A glycine, the one residue without a side chain, lies in a helix at the binding site of this target, a Bacillota phosphonate metabolism protein of the transferase hexapeptide repeat family. The binder is a nanobody. All structures and binding effects here are computed, not measured.

Target: MKLTKEVTIGQDVVLKQTVFSIYNKVGAHSVIENSSFGKYSYCEPYGMIQNTIIHSFVDIARNVRIGATQHPLHRPTTHHITYRRRMYDVANSDDEEFFAQRRGRITEIGHDVWIGHGAIIEAGIQIGNGAVVGSGAVVTHDVPPYAIVAGVPAKILRFRFDREQIAQLLRIAWWDWDDAVFRSRIDDFSLDIDSFIRKYRKG

Starting nanobody: QLQLVESGGGLVQAGGSLRLSCTASGSTNQMGWFRQGPGKEREFVASINVFNGLTYYVDSVKGRFTISRDNAKNTLYLQMNSLKSEDTAVYYCAAIPRVSYSGGMHWGKGTRVTVSS

Predicted starting complex, target first:
Amino acid sequence: MKLTKEVTIGQDVVLKQTVFSIYNKVGAHSVIENSSFGKYSYCEPYGMIQNTIIHSFVDIARNVRIGATQHPLHRPTTHHITYRRRMYDVANSDDEEFFAQRRGRITEIGHDVWIGHGAIIEAGIQIGNGAVVGSGAVVTHDVPPYAIVAGVPAKILRFRFDREQIAQLLRIAWWDWDDAVFRSRIDDFSLDIDSFIRKYRKG
Amino acid sequence: QLQLVESGGGLVQAGGSLRLSCTASGSTNQMGWFRQGPGKEREFVASINVFNGLTYYVDSVKGRFTISRDNAKNTLYLQMNSLKSEDTAVYYCAAIPRVSYSGGMHWGKGTRVTVSS
């Protein structure tokens, strides 16, 4: 399979209100709603992604849930009857304010993130650039750039690089290079991190 | 505290047009418009996602209203064309702040639109 500037969509995918960039793939049996993909980002089969901004160069493994919606914990009931009112014939309209708020509770997946098989990311979470979410993790809090998190609930295990290396990578922001430049530099992504930083650091 | 300031309401004949504006004092995830007609519940009209530009409209305004945003001015617009008497309402700007979870929806004071037949 060769990806193109048009999104590649697997079998039995459901897309609603979703926008794509170049070199995107959506794996078979995935459901994606109110979301966007940056360049070179993809998900493997059986994803369920909702109200999420996925930035560039994101790897999403199989069976990942992003933007898991919440029920209203502060109402006398958590049951969706209080906002899906027409479904139960208890009103002529649904709670549109509730749905507008749910749609606006955006989950954000930074550039160069890897999300492992079977992970769950709760709604409204920000995953920092370069972070890694381990297989089966349940992420309930924001993840700093370049952190590796795992477990239920997910906790930081370590960082990919030291503090100064991270700062330099965030300044270089190679994911913002236009496509021709990025492609011309592809072999440099096999360098060790200090050689890469030395070549491209600003200032 | 996020502040929303609406303008552009007024009196217009059926079939006419108006453009509503709303300026936000801070960063938001989503902005939108709601309206409340005489004796009615407040209802959703339209929204826009600040980051990816995706829009939502209530069925009764699809094809007649267009929501848009000027990022440089942090200003939300609602272009209302082919206005009908049932569009008469107070129109409220609403937003979900980028940094505040506990605040939920933030609301402007509203701007009145009256459509005469």

Numbering runs sequentially along each chain, not by an antibody scheme. Initially, the binder's Asn29, Gln30 and Ile96 meet that glycine, Gly104. Each variant makes substitutions in the incumbent, the best nanobody so far, and is compared with it.

What happens with S47R, where the binder's serine only grazes the target's Arg103?

Prediction: The variant ranks far worse. Arg47 cannot be placed reliably, so repulsion from Arg103 is only a possible explanation.

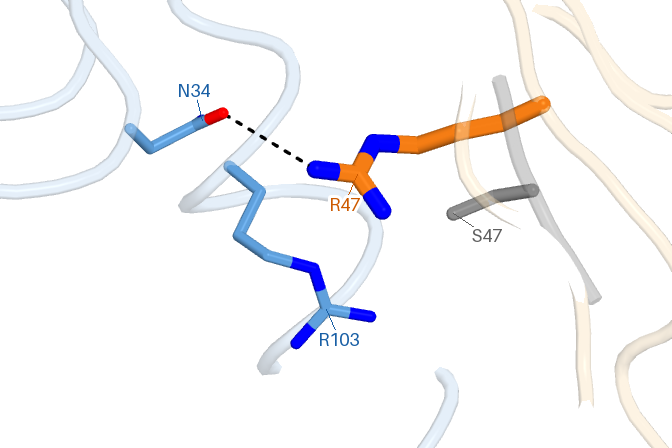
S47R near target Asn34 and Arg103, with the old side chain gray, the new one orange and target residues blue. These views use one predicted model apiece and draw its polar contacts as dashes; only those that persist from model to model count as bonds in the text.

The binder's Met105 rests against target Glu97 and Gln101. How does M105F fare?

Prediction: It ranks far better and becomes the incumbent. Phe105 packs against target Ala100 and Gln101. Its rigid ring may cover the helix better, outweighing the contacts that binder Gln30 loses with target Arg103 and the Gly104 backbone.

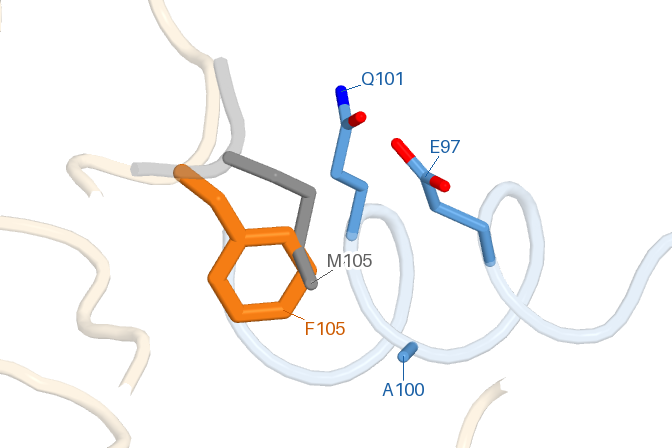
M105F beside target Glu97, Ala100 and Gln101.

Binder Tyr56 touches target Gln17, Asn34 and Arg103 and hydrogen-bonds to Asn34, while binder Arg98 forms a salt bridge with target Glu108. What follows from Y56N with R98K?

Prediction: Predicted affinity is far lower. Asn56 hydrogen-bonds to Gln17 and still touches Arg103, but leaves Asn34, and Lys98 scarcely reaches Glu108. Losing either the ring or the salt bridge could be responsible.

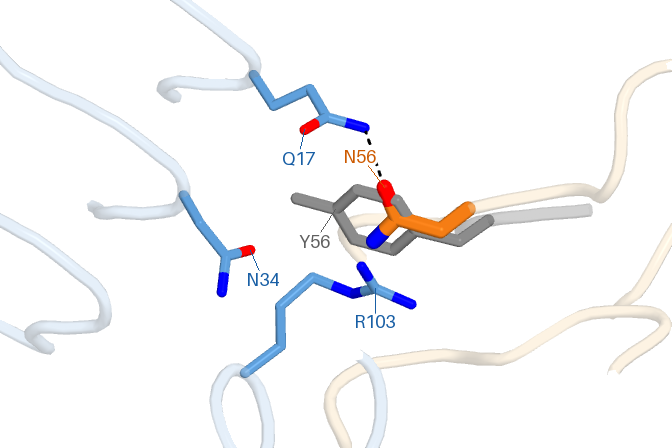
Y56N with target Gln17, Asn34 and Arg103.

What of G103S with G104N? Both binder glycines brush target Gln101, and Gly103 also brushes target Arg105.

Prediction: The pair is predicted to be deleterious. Ser103 packs against Arg105, Asn104 stays marginal, and binder Tyr101 gains a hydrogen bond to the target's Asp142 backbone. These contacts do not explain the decline.

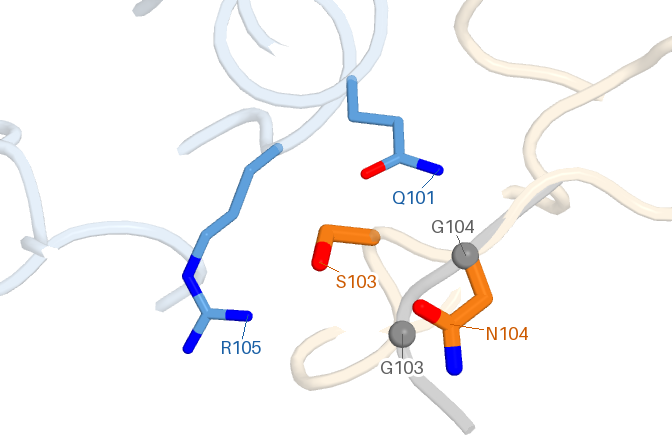
G103S and G104N near target Gln101 and Arg105.

Binder Asn52 packs against and hydrogen-bonds to target Ser36. How does N52G fare alongside G103D, at the lightly engaged Gly103?

Prediction: This variant ranks far worse. Neither new residue holds a contact, and binder Tyr56 loses its hydrogen bond to target Asn34. Such losses probably outweigh gains elsewhere, though neither substitution can be singled out.

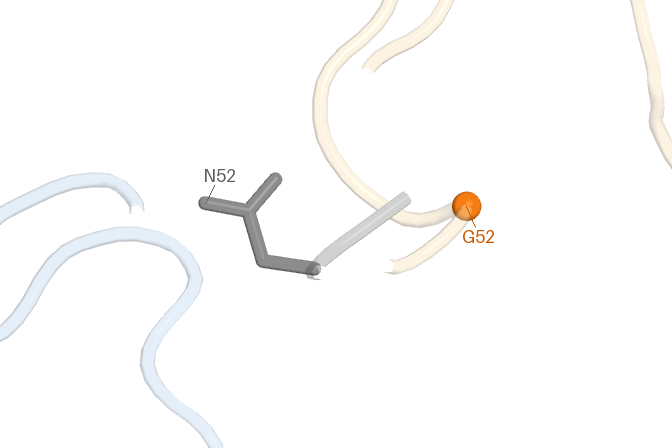
N52G, with the old binder laid onto the new pose.

In the incumbent, neither Val99 nor Tyr101 touches the target consistently. What do V99Y and Y101R do?

Prediction: Together they are predicted to be beneficial, and both are kept. Tyr99 lies against target Gln126, and Arg101 hydrogen-bonds to the target's Thr140 backbone. Either may help by extending the interface.

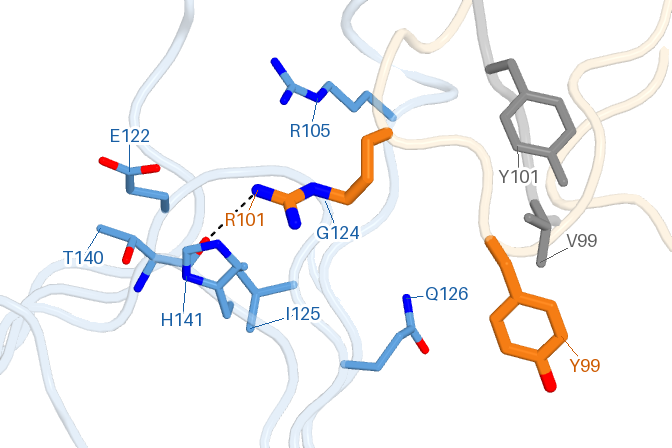
V99Y and Y101R near target Arg105, Gln126 and Thr140, with the old binder laid onto the new pose.

Binder Gln30 sits against target Gly104. How does Q30L compare?

Prediction: Predicted affinity is higher, and the substitution is carried forward. Leu30 makes the same contact, but a compact nonpolar side chain plausibly suits the backbone surface that glycine leaves exposed.

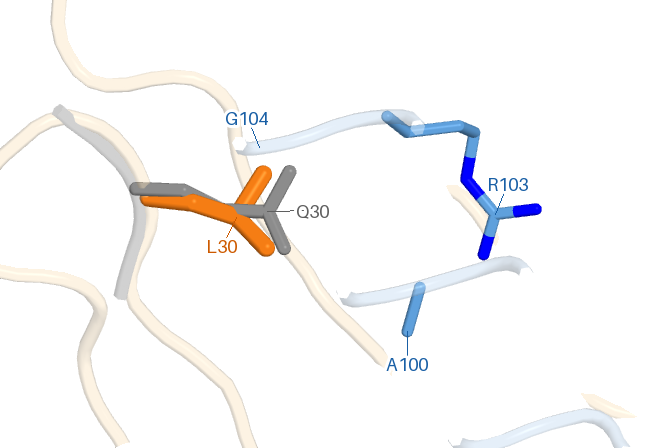
Q30L beside target Ala100, Arg103 and Gly104.

The backbone of binder Gly103 now hydrogen-bonds to target Gln101. What does G103R bring?

Prediction: It ranks worse. The new arginine loses that bond and lies against target Arg105, where like charges probably repel.

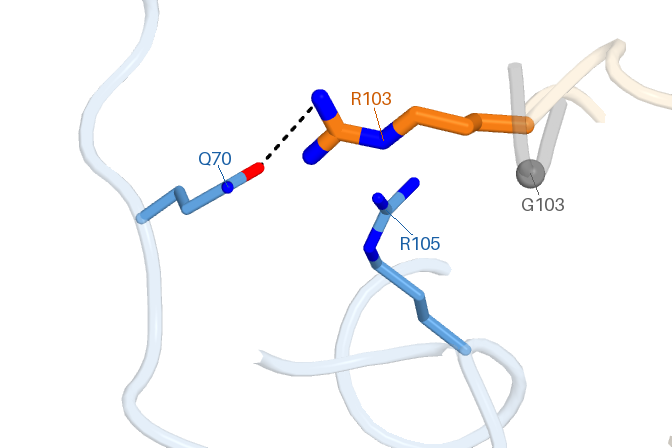
G103R with target Gln70 and Arg105.

Binder Asn49 skims target Ile53 and Ile106, while binder Leu54 covers target Gln17, Val19 and Asn34. What comes of N49L with L54N?

Prediction: The variant ranks better and takes over as incumbent. Leu49 packs against target Arg103, and Asn54 retains only Gln17. Leucine may suit the arginine's hydrocarbon stem, but neither substitution is tested alone.

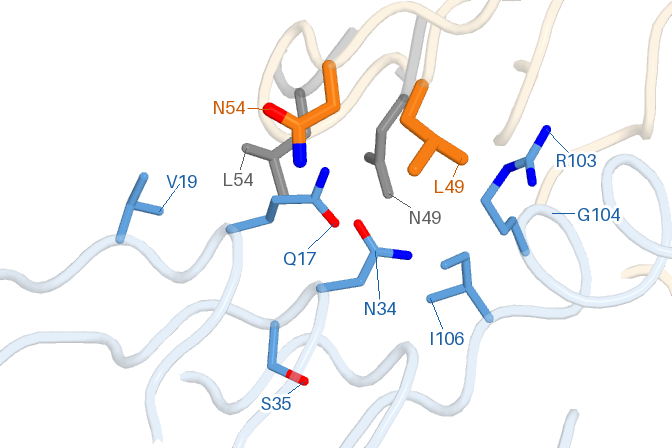
N49L and L54N among target Gln17, Val19, Asn34, Arg103 and Ile106.

Binder Ser100 grazes target Gly124, and binder Ser102 grazes target Gln101 and Arg105. How do S100R and S102E fare?

Prediction: Predicted affinity is lower. Neither charged side chain finds a lasting partner, and the contacts offer little further explanation.

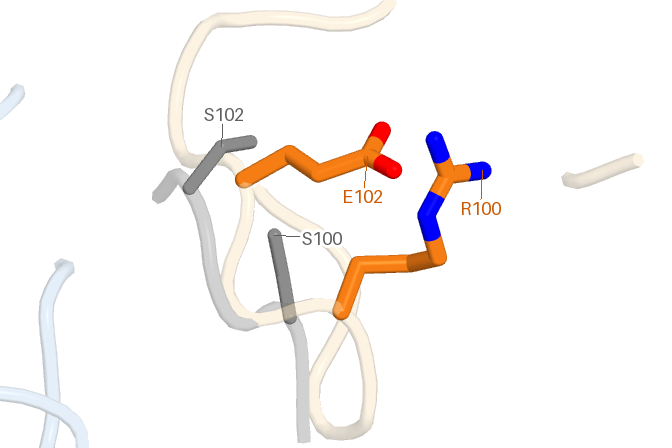
S100R and S102E on the binder.

Binder Phe51 spans target Asn34, Ser35, Ser36, Ile53 and Ile106. What happens when F51L is combined with S100P, at the peripheral Ser100?

Prediction: The combination ranks worse. Leu51 keeps only Ser35 and Ile53, Pro100 has no stable contact, and among other shifts binder Tyr99 leaves target Gln126. Reduced coverage may matter, but so may the proline.

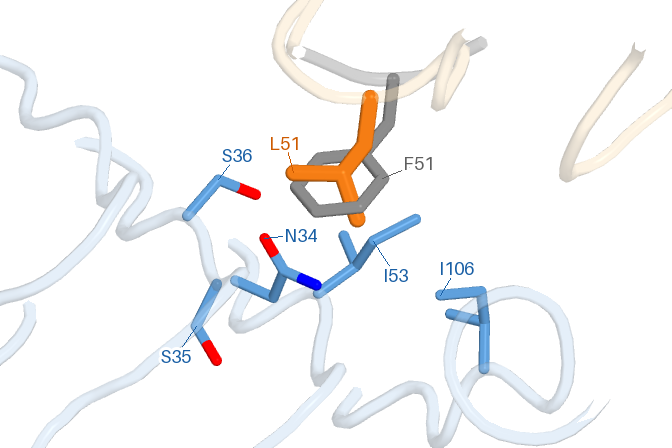
F51L against target Asn34, Ser35, Ser36, Ile53 and Ile106.

Binder Asn52 now hydrogen-bonds to target Asn34, and binder Ser102 remains at the fringe. What about N52P with S102R?

Prediction: The pair is predicted to be strongly deleterious. Pro52 trades the hydrogen bond for packing against target Val19, and Arg102 hardly engages. Binder Phe51 loses target Asn34, Ser35 and Ile106, suggesting a disturbed loop.

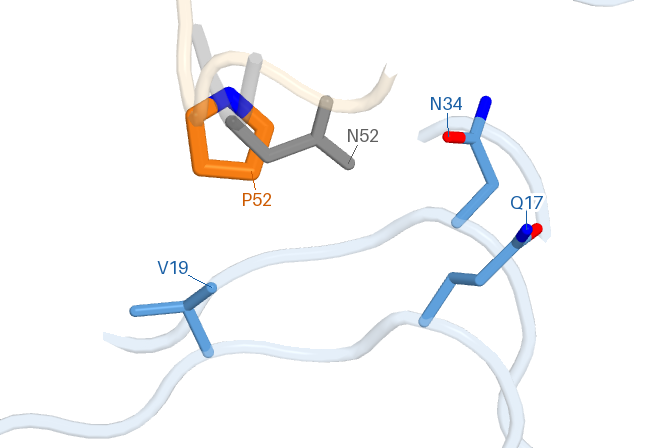
N52P near target Gln17, Val19 and Asn34.

What if N52F alone replaces that hydrogen-bonding asparagine?

Prediction: It ranks worse. Phe52 covers the patch held by binder Phe51, which loses target Asn34, Ser35 and Ser36. The rings apparently compete for one surface, and the asparagine's bond is gone.

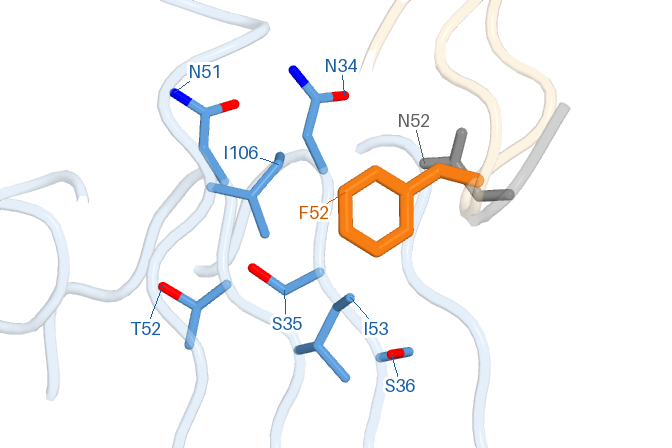
N52F with target Asn34, Ser35, Ser36, Ile53 and Ile106.

Binder Leu30 rests on target Gly104. How does L30Y compare?

Prediction: Predicted affinity is far lower. Tyr30 also reaches target Ala100, but binder Asn29 loses its hydrogen bond to the Gly104 backbone, and binder Leu49 and Phe51 lose packing. The larger ring may nudge the binder out of position.

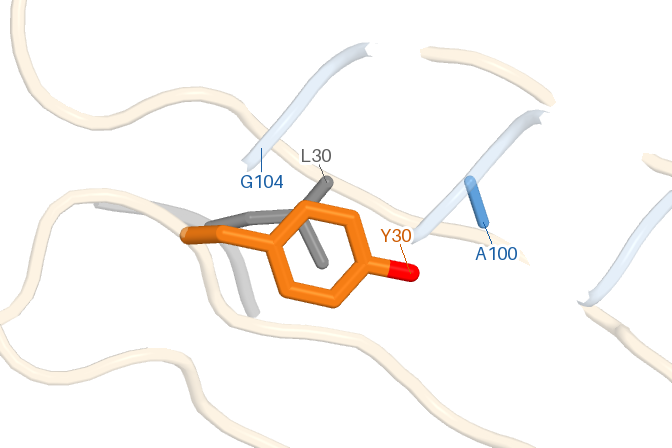
L30Y beside target Ala100 and Gly104.

What does S100P do by itself, where the binder's serine just brushes target Gly124?

Prediction: It is predicted to be deleterious. Pro100 holds no contact, although binder Tyr99 gains a hydrogen bond to target Gln126, and binder Arg101 engages target Glu108 and the Ile106 backbone. The contacts leave this unexplained; proline may strain the loop.

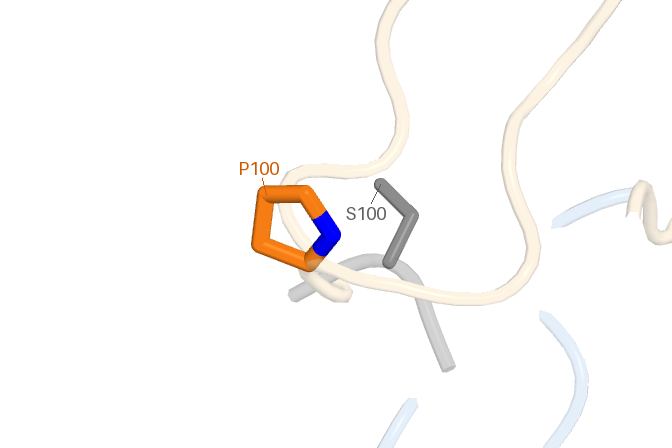
S100P on the binder.

The best design carries Q30L, N49L, L54N, V99Y, Y101R and M105F. It ranks far better than the start, and its interface is modelled with confidence.

Final nanobody: QLQLVESGGGLVQAGGSLRLSCTASGSTNLMGWFRQGPGKEREFVASILVFNGNTYYVDSVKGRFTISRDNAKNTLYLQMNSLKSEDTAVYYCAAIPRYSRSGGFHWGKGTRVTVSS

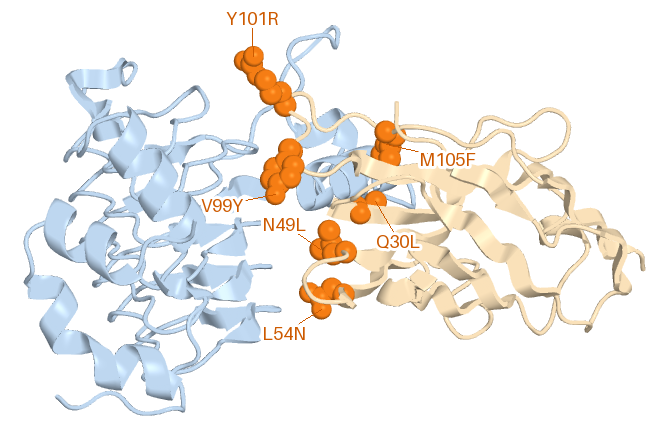
The final complex, with the target pale blue, the binder pale orange and side chains that differ from the start as orange spheres.

Along the target's helix, the predictions favor well-sized nonpolar side chains: binder Phe105 against target Glu97, Ala100 and Gln101, and binder Leu30 against target Gly104, whose backbone bonds to binder Asn29. Across the neighboring strands and loops, they favor the binder's aromatic Phe51 over target Ile53 and Ile106, beside a small, polar binder Asn52 bonded to target Asn34.

Support for Phe51 comes only from a paired substitution. The same holds for binder Leu49 and Tyr56 on target Arg103, binder Asn54 on target Gln17, binder Arg98 bridging to target Glu108, and the binder's Tyr99 and Arg101.

On the binder, the predictions argue against arginine at 47 or 103, close to the target's own arginines, as well as tyrosine at 30, phenylalanine at 52 and proline at 100. They favor keeping the small serines and glycines at 100 and 102 to 104.